# Redesigning a nanobody against ACP S-malonyltransferase

Target, ACP S-malonyltransferase from Planctomycetota: MRAIMADNDVHGQMNVMVSLLDSEAWREIWLGLNLSVRTFADLCLSHDVSDAVLWQACQKEQIVLITANRNKDGVDSLEATILACNTLTSLPVLTLADPNQISLSRPYANRVVESMLQYLLYIDNYRGVGRLWLP

Starting nanobody, numbered sequentially: QVQLVETGGGSVQAGDSLTLSCAASERISSFYRLGWYRQVPGKEREPVAALYNDDGKTNYADSVEGRFTISRDNAKNTMYLRMSSLKPEDTAVYYCAALLNYPGRLAKLYWGQGTQVTVSS

A model of the two together, with the target as the first chain:
Amino acid sequence: MRAIMADNDVHGQMNVMVSLLDSEAWREIWLGLNLSVRTFADLCLSHDVSDAVLWQACQKEQIVLITANRNKDGVDSLEATILACNTLTSLPVLTLADPNQISLSRPYANRVVESMLQYLLYIDNYRGVGRLWLP
Amino acid sequence: QVQLVETGGGSVQAGDSLTLSCAASERISSFYRLGWYRQVPGKEREPVAALYNDDGKTNYADSVEGRFTISRDNAKNTMYLRMSSLKPEDTAVYYCAALLNYPGRLAKLYWGQGTQVTVSS
């Protein structure tokens, strides 16, 4: 595991989360994980790539994908890709349960960051799960 | 509190079969994922098999695929690991695990106490 990355639908939420990761509450834990934040540009990906391409690129680069995407329509959907390609060692996709609340409630945004850090600290217990929720 | 209890471990010879059982204190069908893990002393615990309750999909480690089968029995509230064609490399402490995974709460992974499997050549 090398990094976290936001899907297109949660770019604003990632900015809030990154700001909280730099706060006094979380900074030491976040730095201790030795993880980076990656972008589509860092992976040389167009923002319109399929969910399948995005998921596969994240697995190859050992990136945990953060998204609000629950789409299961079509063979290239994120849900279909997880069902077909997920292994016992695959990194999970972390799914925001309520993306709007991250922007509206600092206590809620802190719970999201806390749950994300719990999964990242113990990531080997959650490999192969496919999808986890934030919070 | 969820409790998981493994039984069926023991000593066998290479080529033998063995079935592990894991009884749950809660309804086994309420978990998102059921699994078996194993650990050799001095090494990290590794996944062996998983069963996803919603669609019945199974996944296996490459080293056991074709030899091991994870299953469940809802009436007995028990999951199983059927191990065939056992090899000395399968010697480990085996743990059953169950995952609760709901939106809005931290996913909770429950572990059994472990059962020893020893395979002699």
């Amino acid at each position: 595991m090398r990094a976290i990355m936001a899907d297109n639908d949660v770019h604003g939420q990632m900015n809030v989360m990154v700001s909280l990761l730099d706060s006094e509450a979380w900074r030491e834990i976040w730095l201790g994980l030795n993880l980076s934040v990656r972008t589509f540009a860092d992976l040389c990906l167009s923002h319109d790539v399929s969910d399948a391409v995005l998921w596969q690129a994240c697995q190859k680069e050992q990136i945990v994908l953060i998204t609000a995407n629950r789409n299961k329509d079509g063979v290239d959907s994120l849900e279909a890709t997880i069902l077909a390609c997920n292994t016992l060692t695959s990194l999970p996709v972390l799914t925001l349960a309520d993306p709007n609340q991250i922007s509206l409630s600092r206590p809620y945004a802190n719970r999201v960051v806390e749950s994300m850090l719990q999964y990242l600290l113990y990531i080997d217990n959650y490999r192969g799960v496919g999808r986890l929720w934030l919070p | 509190q969820v409790q998981l209890v493994e039984t069926g471990g023991g000593s066998v010879q290479a080529g033998d079969s063995l079935t592990l059982s894991c009884a749950a204190s809660e309804r086994i069908s309420s978990f998102y994922r059921l699994g078996w893990y194993r650990q050799v002393p001095g090494k990290e615990r590794e996944p062996v098999a998983a069963l996803y309750n919603d669609d019945g999909k199974t996944n296996y480690a490459d080293s056991v695929e074709g030899r091991f089968t994870i299953s469940r029995d809802n009436a007995k509230n028990t999951m199983y690991l059927r191990m065939s064609s056992l090899k000395p490399e399968d010697t480990a402490v085996y743990y059953c695990a169950a995952l609760l995974n709901y939106p809005g709460r931290l996913a909770k992974l429950y572990w059994g106490q472990g059962t020893q499997v020893t395979v002699s050549s």

All structures, and all judgments of whether binding rises, falls or holds, are computed rather than measured.

## Round 1: L to W at position 100

The binder's L100, in CDR3, has no steady target contact. Is this mutation predicted to be affinity-enhancing, affinity-reducing or neutral?

Result: Strongly affinity-reducing. W100 finds no lasting partner either, and binder Y52 loses contact with target V129. The bulky ring may disturb the loop's shape.

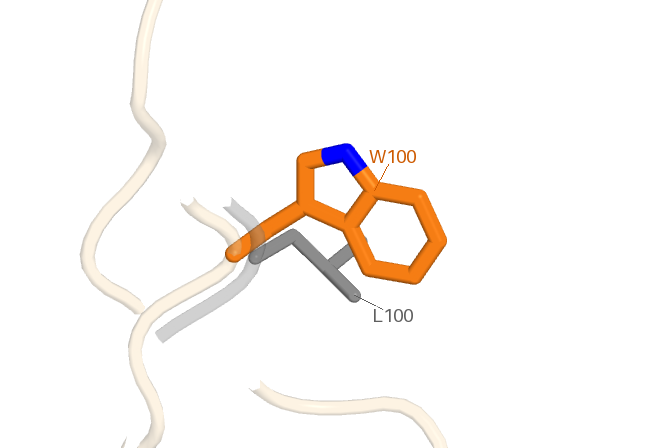
Position 100 changes from L (old, gray) to W (new, orange), with no target residue (blue in later close-ups) near enough to draw. Only one of the repeated predictions is pictured each time, with dashes for its possible hydrogen bonds; the text follows the consensus of the predictions, so the two can differ.

## Round 2: N to E at position 101, Y to R at 102

In CDR3, N101 hydrogen-bonds to the backbone of target R131, while Y102 grazes target W133. What's the predicted verdict?

Result: Unfavourable, with much weaker binding. The nanobody cannot be placed reliably, so contacts offer no explanation.

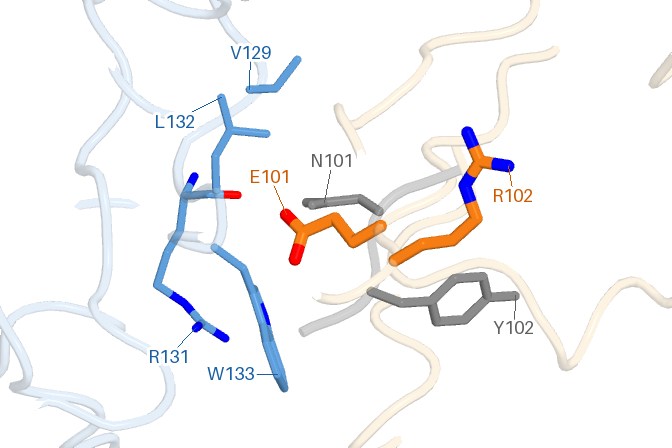
E101 and R102 near target V129, R131, L132 and W133.

## Round 3: K to Q at position 57, Y to I at 102

K57, in CDR2, rests against target L83 and hydrogen-bonds to its backbone; Y102 brushes target W133. In predicted binding, is this an improvement or a regression?

Result: A large regression, again with no dependable binding arrangement. Losing Y102 is common to rounds 2 and 3, making it a suspect.

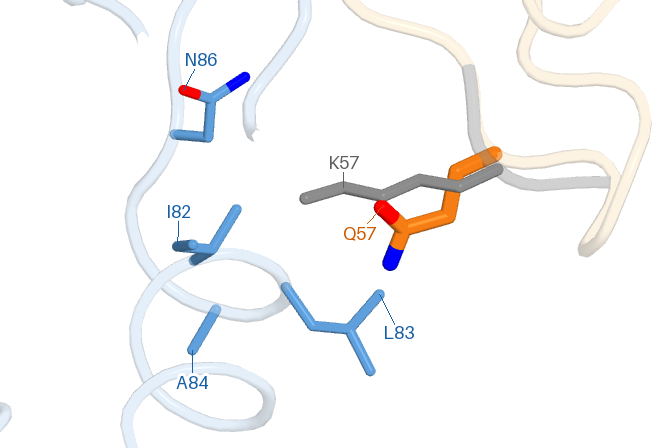
K to Q at 57, near target L83 and N86.

## Round 4: Y to D at position 32

Y32, in CDR1, lies against target V129 and hydrogen-bonds to its backbone. How does the predicted affinity respond?

Result: It stays about level. D32 holds no steady contact, and binder Y52 and L99 lose touch with target V129 and Y126, respectively. These contacts appear dispensable.

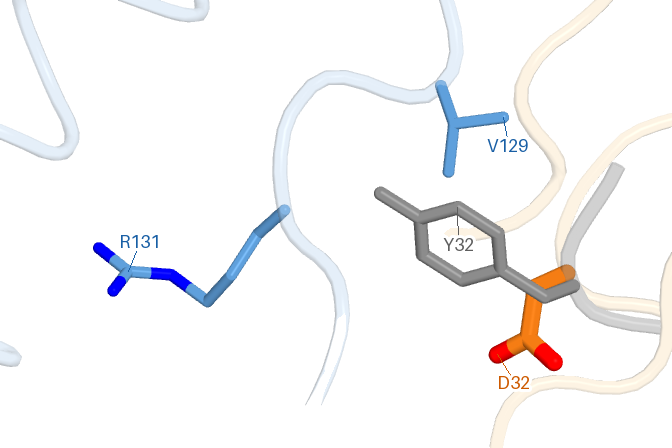
Y to D at 32, near target V129 and R131.

## Round 5: K to N at position 57, R to S at 105

K57 touches target L83 and bonds to its backbone; R105, in CDR3, skims target Y119 and P135. What's the verdict on this pair?

Result: Favourable: predicted binding improves, and this becomes the current lead. N57 still touches L83 without the hydrogen bond, while S105 bonds to P135 backbone to backbone. Binder R33 trades its bond to target R127 for contact with V129. A smaller, uncharged residue may suit either mutated site.

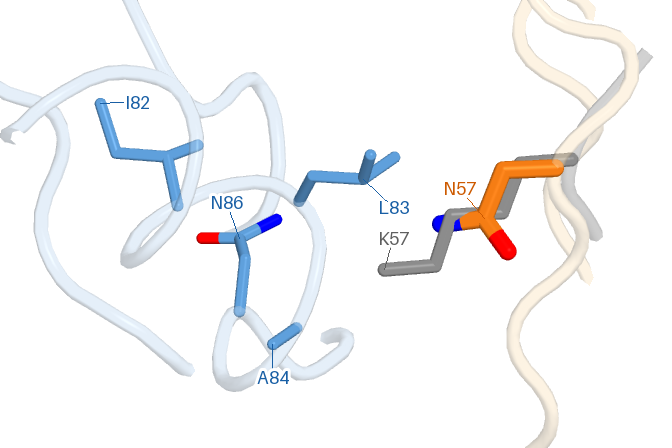
K to N at 57, near target L83 and N86.

## Round 6: S to R at position 105

The backbone of S105 bonds to that of target P135. Is restoring arginine an improvement or a regression over the current lead?

Result: A predicted regression, so S105 stays. R105 keeps the backbone bond, so the contacts don't explain the drop; its bulk or charge may be unwelcome. This reversal shows that serine contributes, but leaves N57's share unknown.

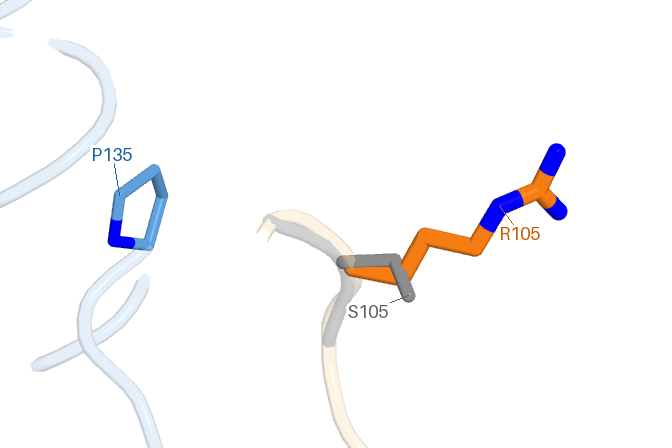
S to R at 105, beside target P135.

## Round 7: P to W at position 103

P103, in CDR3, nestles against target W133. Does tryptophan enhance, reduce or preserve predicted affinity?

Result: It reduces it sharply, leaving the nanobody's placement uncertain. Proline probably both stiffens the loop and offers a compact surface to W133's ring.

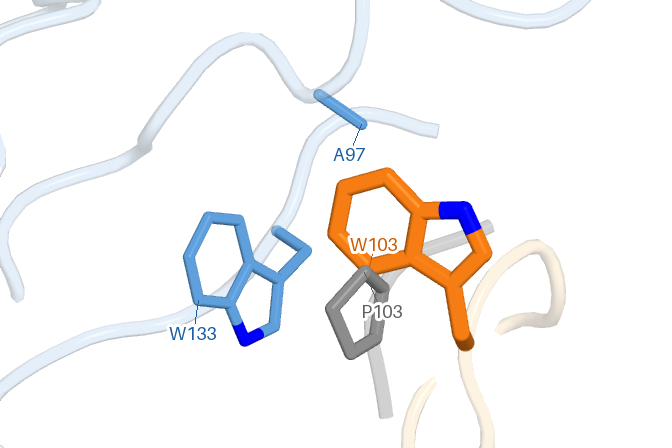
P to W at 103, laid onto the earlier pose, near target A97 and W133.

## Round 8: G to T at position 104, A to K at 107

These CDR3 residues hydrogen-bond through their backbones, G104 to target R111 and P135, and A107 to target Y119, which it also leans against. What's the predicted verdict?

Result: Very unfavourable, with no reliable model of the complex. Either larger side chain could crowd this close approach.

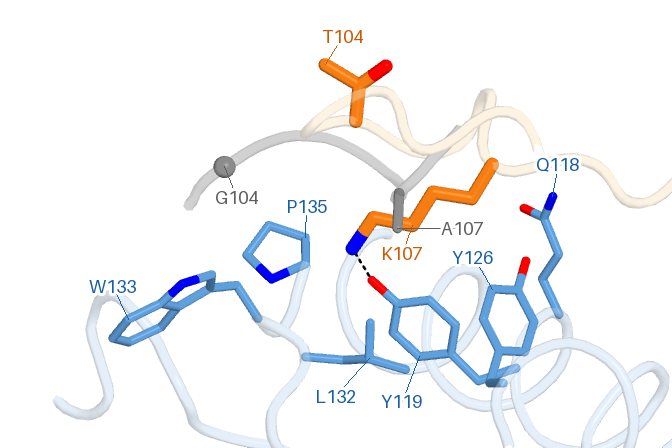
T104 and K107 near target Y119, Y126, W133 and P135.

## Round 9: N to G at position 59, G to D at 104

N59, in CDR2, bonds to the backbone of target N86 and touches L88; G104 bonds to target R111 and P135. Does predicted binding improve or regress?

Result: It regresses badly. Those hydrogen bonds vanish: G59 only grazes L88, and D104 skims target A97, W133 and P135. Position 104 may have no room for a side chain, though losing N59 could also matter.

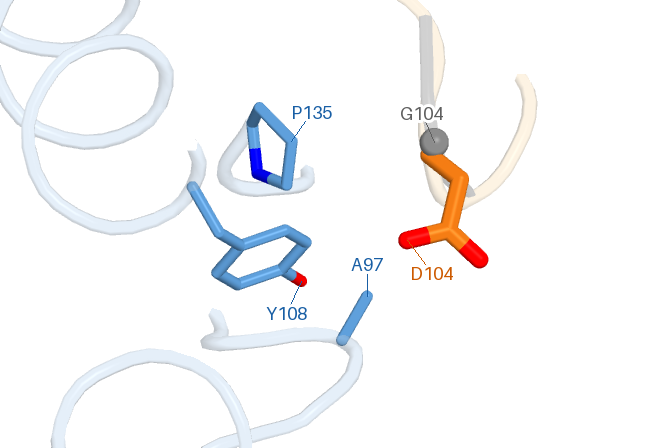
G to D at 104, near target A97, Y108 and P135.

## Round 10: N to P at position 57, N to K at 101

N57 touches target L83, and N101 bonds to the backbone of target R131. Is this variant predicted to enhance, reduce or preserve affinity?

Result: To reduce it greatly. P57 retains L83, but K101 loses the bond and merely brushes target W133 and P135. Binder P103 also leaves W133, suggesting that CDR3 is unseated despite new contacts elsewhere.

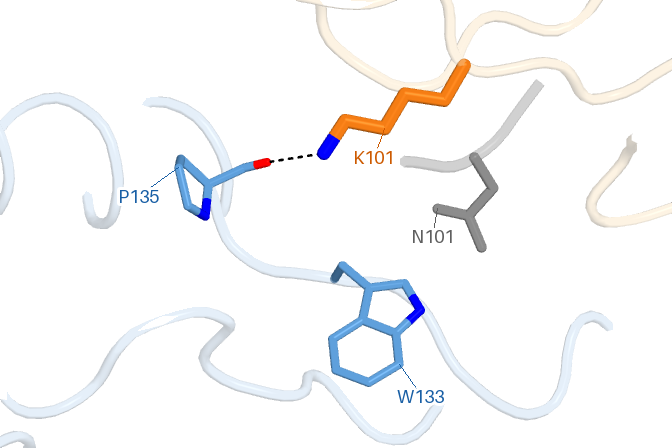
N to K at 101 near target W133 and P135, with the old binder laid onto the new pose.

## Round 11: Y to F at position 32

Y32 touches target V129 and bonds to its backbone. What's the verdict on removing its hydroxyl?

Result: Neutral; predicted binding is about unchanged. F32 keeps the nonpolar contact without the hydrogen bond, which seems to contribute little, as in round 4.

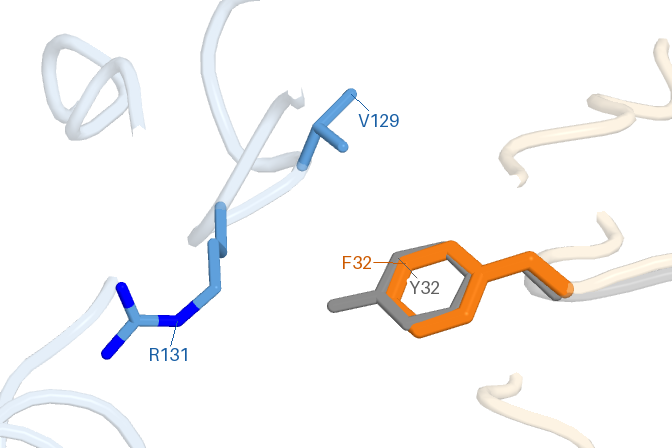
Y to F at 32, near target V129 and R131.

## Round 12: R to Q at position 33

R33, in CDR1, rests against target V129. Is glutamine an improvement or a regression?

Result: A predicted improvement, carried forward as the current lead. Q33 keeps the same contact, so the gain may instead come from removing positive charge near target R127.

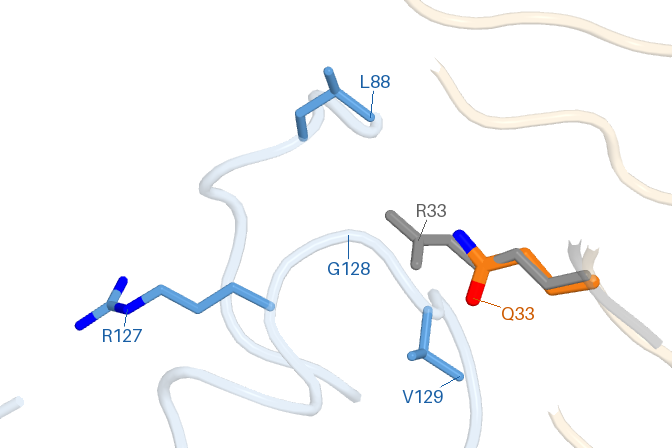
R to Q at 33, near target L88, R127, G128 and V129.

## Round 13: D to L at position 55, S to G at 105

D55, in CDR2, grazes target L83; S105 shares a backbone bond with target P135. How is this pair's predicted effect classified?

Result: Neutral, so the lead stands. L55 settles against L83 without evident benefit. G105 preserves the backbone bond, consistent with a small residue sufficing there.

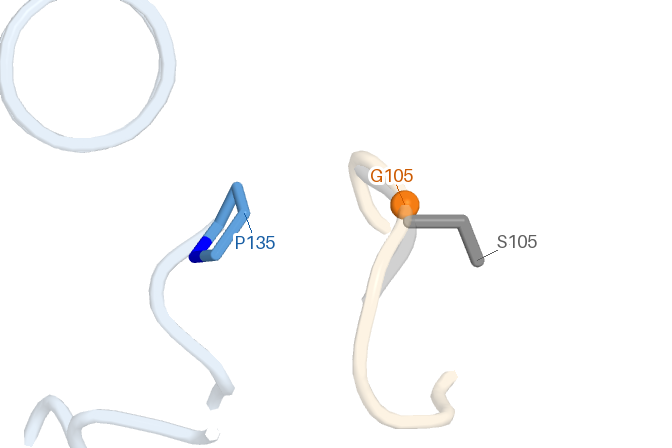
S to G at 105, beside target P135.

## Round 14: N to G at position 101, K to T at 108

In CDR3, N101 bonds to the backbone of target R131, while K108 has no lasting target contact. What's the verdict?

Result: Unfavourable, with far weaker predicted binding. Neither new residue engages the target steadily. Losing the R131 bond is a plausible cause, although T108 could affect the loop indirectly.

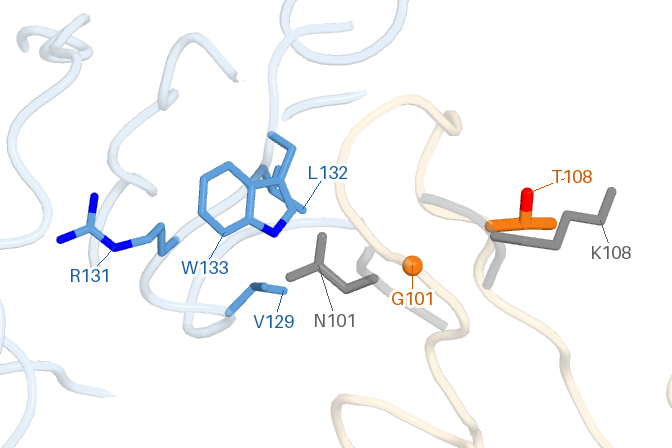
G101 and T108, with target V129, R131, L132 and W133.

## Round 15: Y to A at position 32, A to V at 107

Y32 touches and bonds to target V129, as A107 does with target Y119. Is this a predicted improvement or regression?

Result: Neither; it performs on par and is not kept. A32 disengages, while V107 touches Y119 and W133 without the backbone bond. Binder N101 gains contacts with target L132 and W133, perhaps offsetting losses at binder G104 and L106.

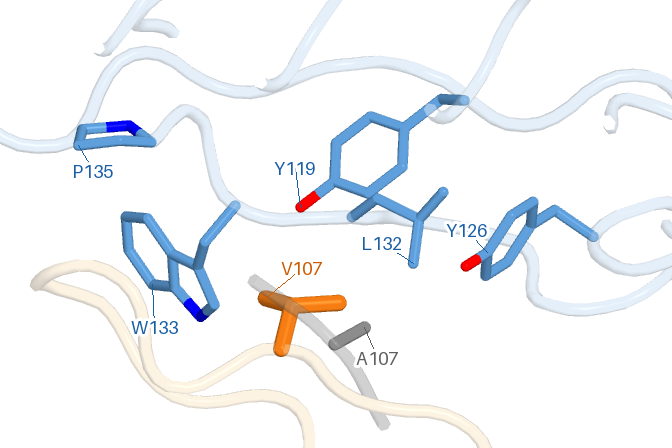
A to V at 107, near target Y119, Y126 and W133.

## Round 16: Y to R at position 32, Y to H at 102

Y32 contacts target V129, and Y102 brushes target W133. Is this pair predicted to raise, lower or preserve affinity?

Result: To lower it steeply. The nanobody shifts, R32 grazes target R131, H102 skims W133 and P135, and binder N101 loses its bond to R131. Repulsion between the arginines or loss of Y102 could be responsible.

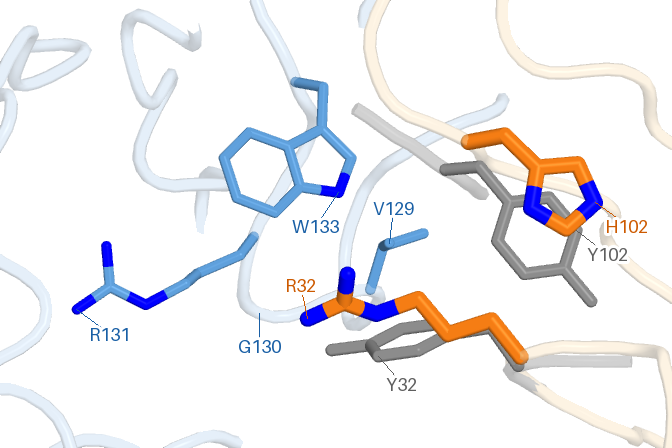
R32 and H102 near target V129, R131 and W133.

## Round 17: Y to W at position 52, L to K at 106

Y52, in CDR2, bonds to the backbone of target G128; L106, in CDR3, lies against target helix residues S115, Q118 and Y119. What's the verdict?

Result: Unfavourable: predicted binding is much weaker. W52 touches and bonds to target V129 instead. K106 loses S115, and binder G104 and S105 lose their bonds to P135. Lysine may suit this helix surface poorly, though W52 could also displace the nanobody.

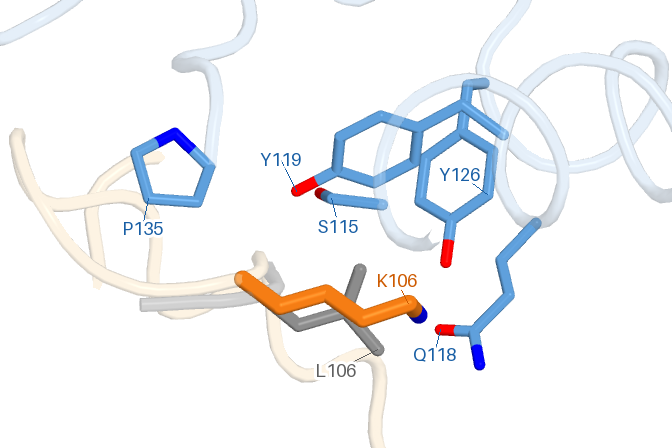
L to K at 106, near target S115, Q118 and Y119.

## What does this target want from a binder?

The best design is the round 12 lead, combining R to Q at 33, K to N at 57 and R to S at 105. Its modelled interface is confident, and its predicted binding is far better than the start's.

Final sequence: QVQLVETGGGSVQAGDSLTLSCAASERISSFYQLGWYRQVPGKEREPVAALYNDDGNTNYADSVEGRFTISRDNAKNTMYLRMSSLKPEDTAVYYCAALLNYPGSLAKLYWGQGTQVTVSS

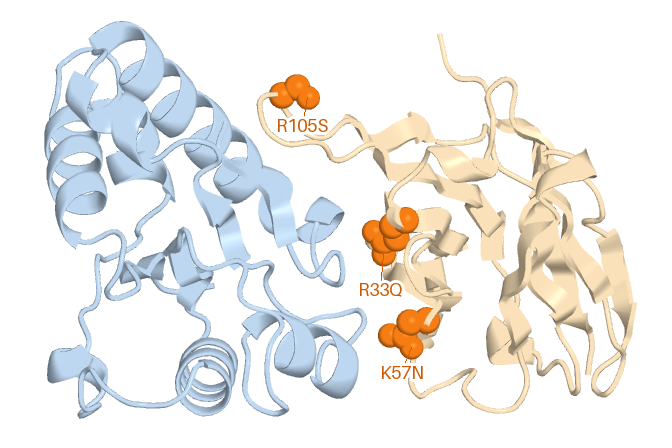
The final complex, with the target pale blue, the binder pale orange and changed side chains as orange spheres.

The predictions favor an intact CDR3 tip: N101 bonding to target R131's backbone, compact P103 against W133, G104 and a small residue at 105 along P135, and nonpolar L106 and A107 against Y119. Y102 seems worth keeping despite its light contact. Evidence for N101, Y102, G104 and L106 comes from paired mutations, so their individual roles remain inferred.

Outside CDR3, the predictions favor neutral Q33 beside target V129, and keeping Y52 and N59, which bond to the backbones of target G128 and N86. Position 32 tolerates D, F and, in a pair, A.

They disfavor tryptophan at 100 or 103 and arginine at 33 or 105. Extra contacts alone do not promise better predicted binding; the gains here come with smaller, uncharged side chains replacing long, positive ones.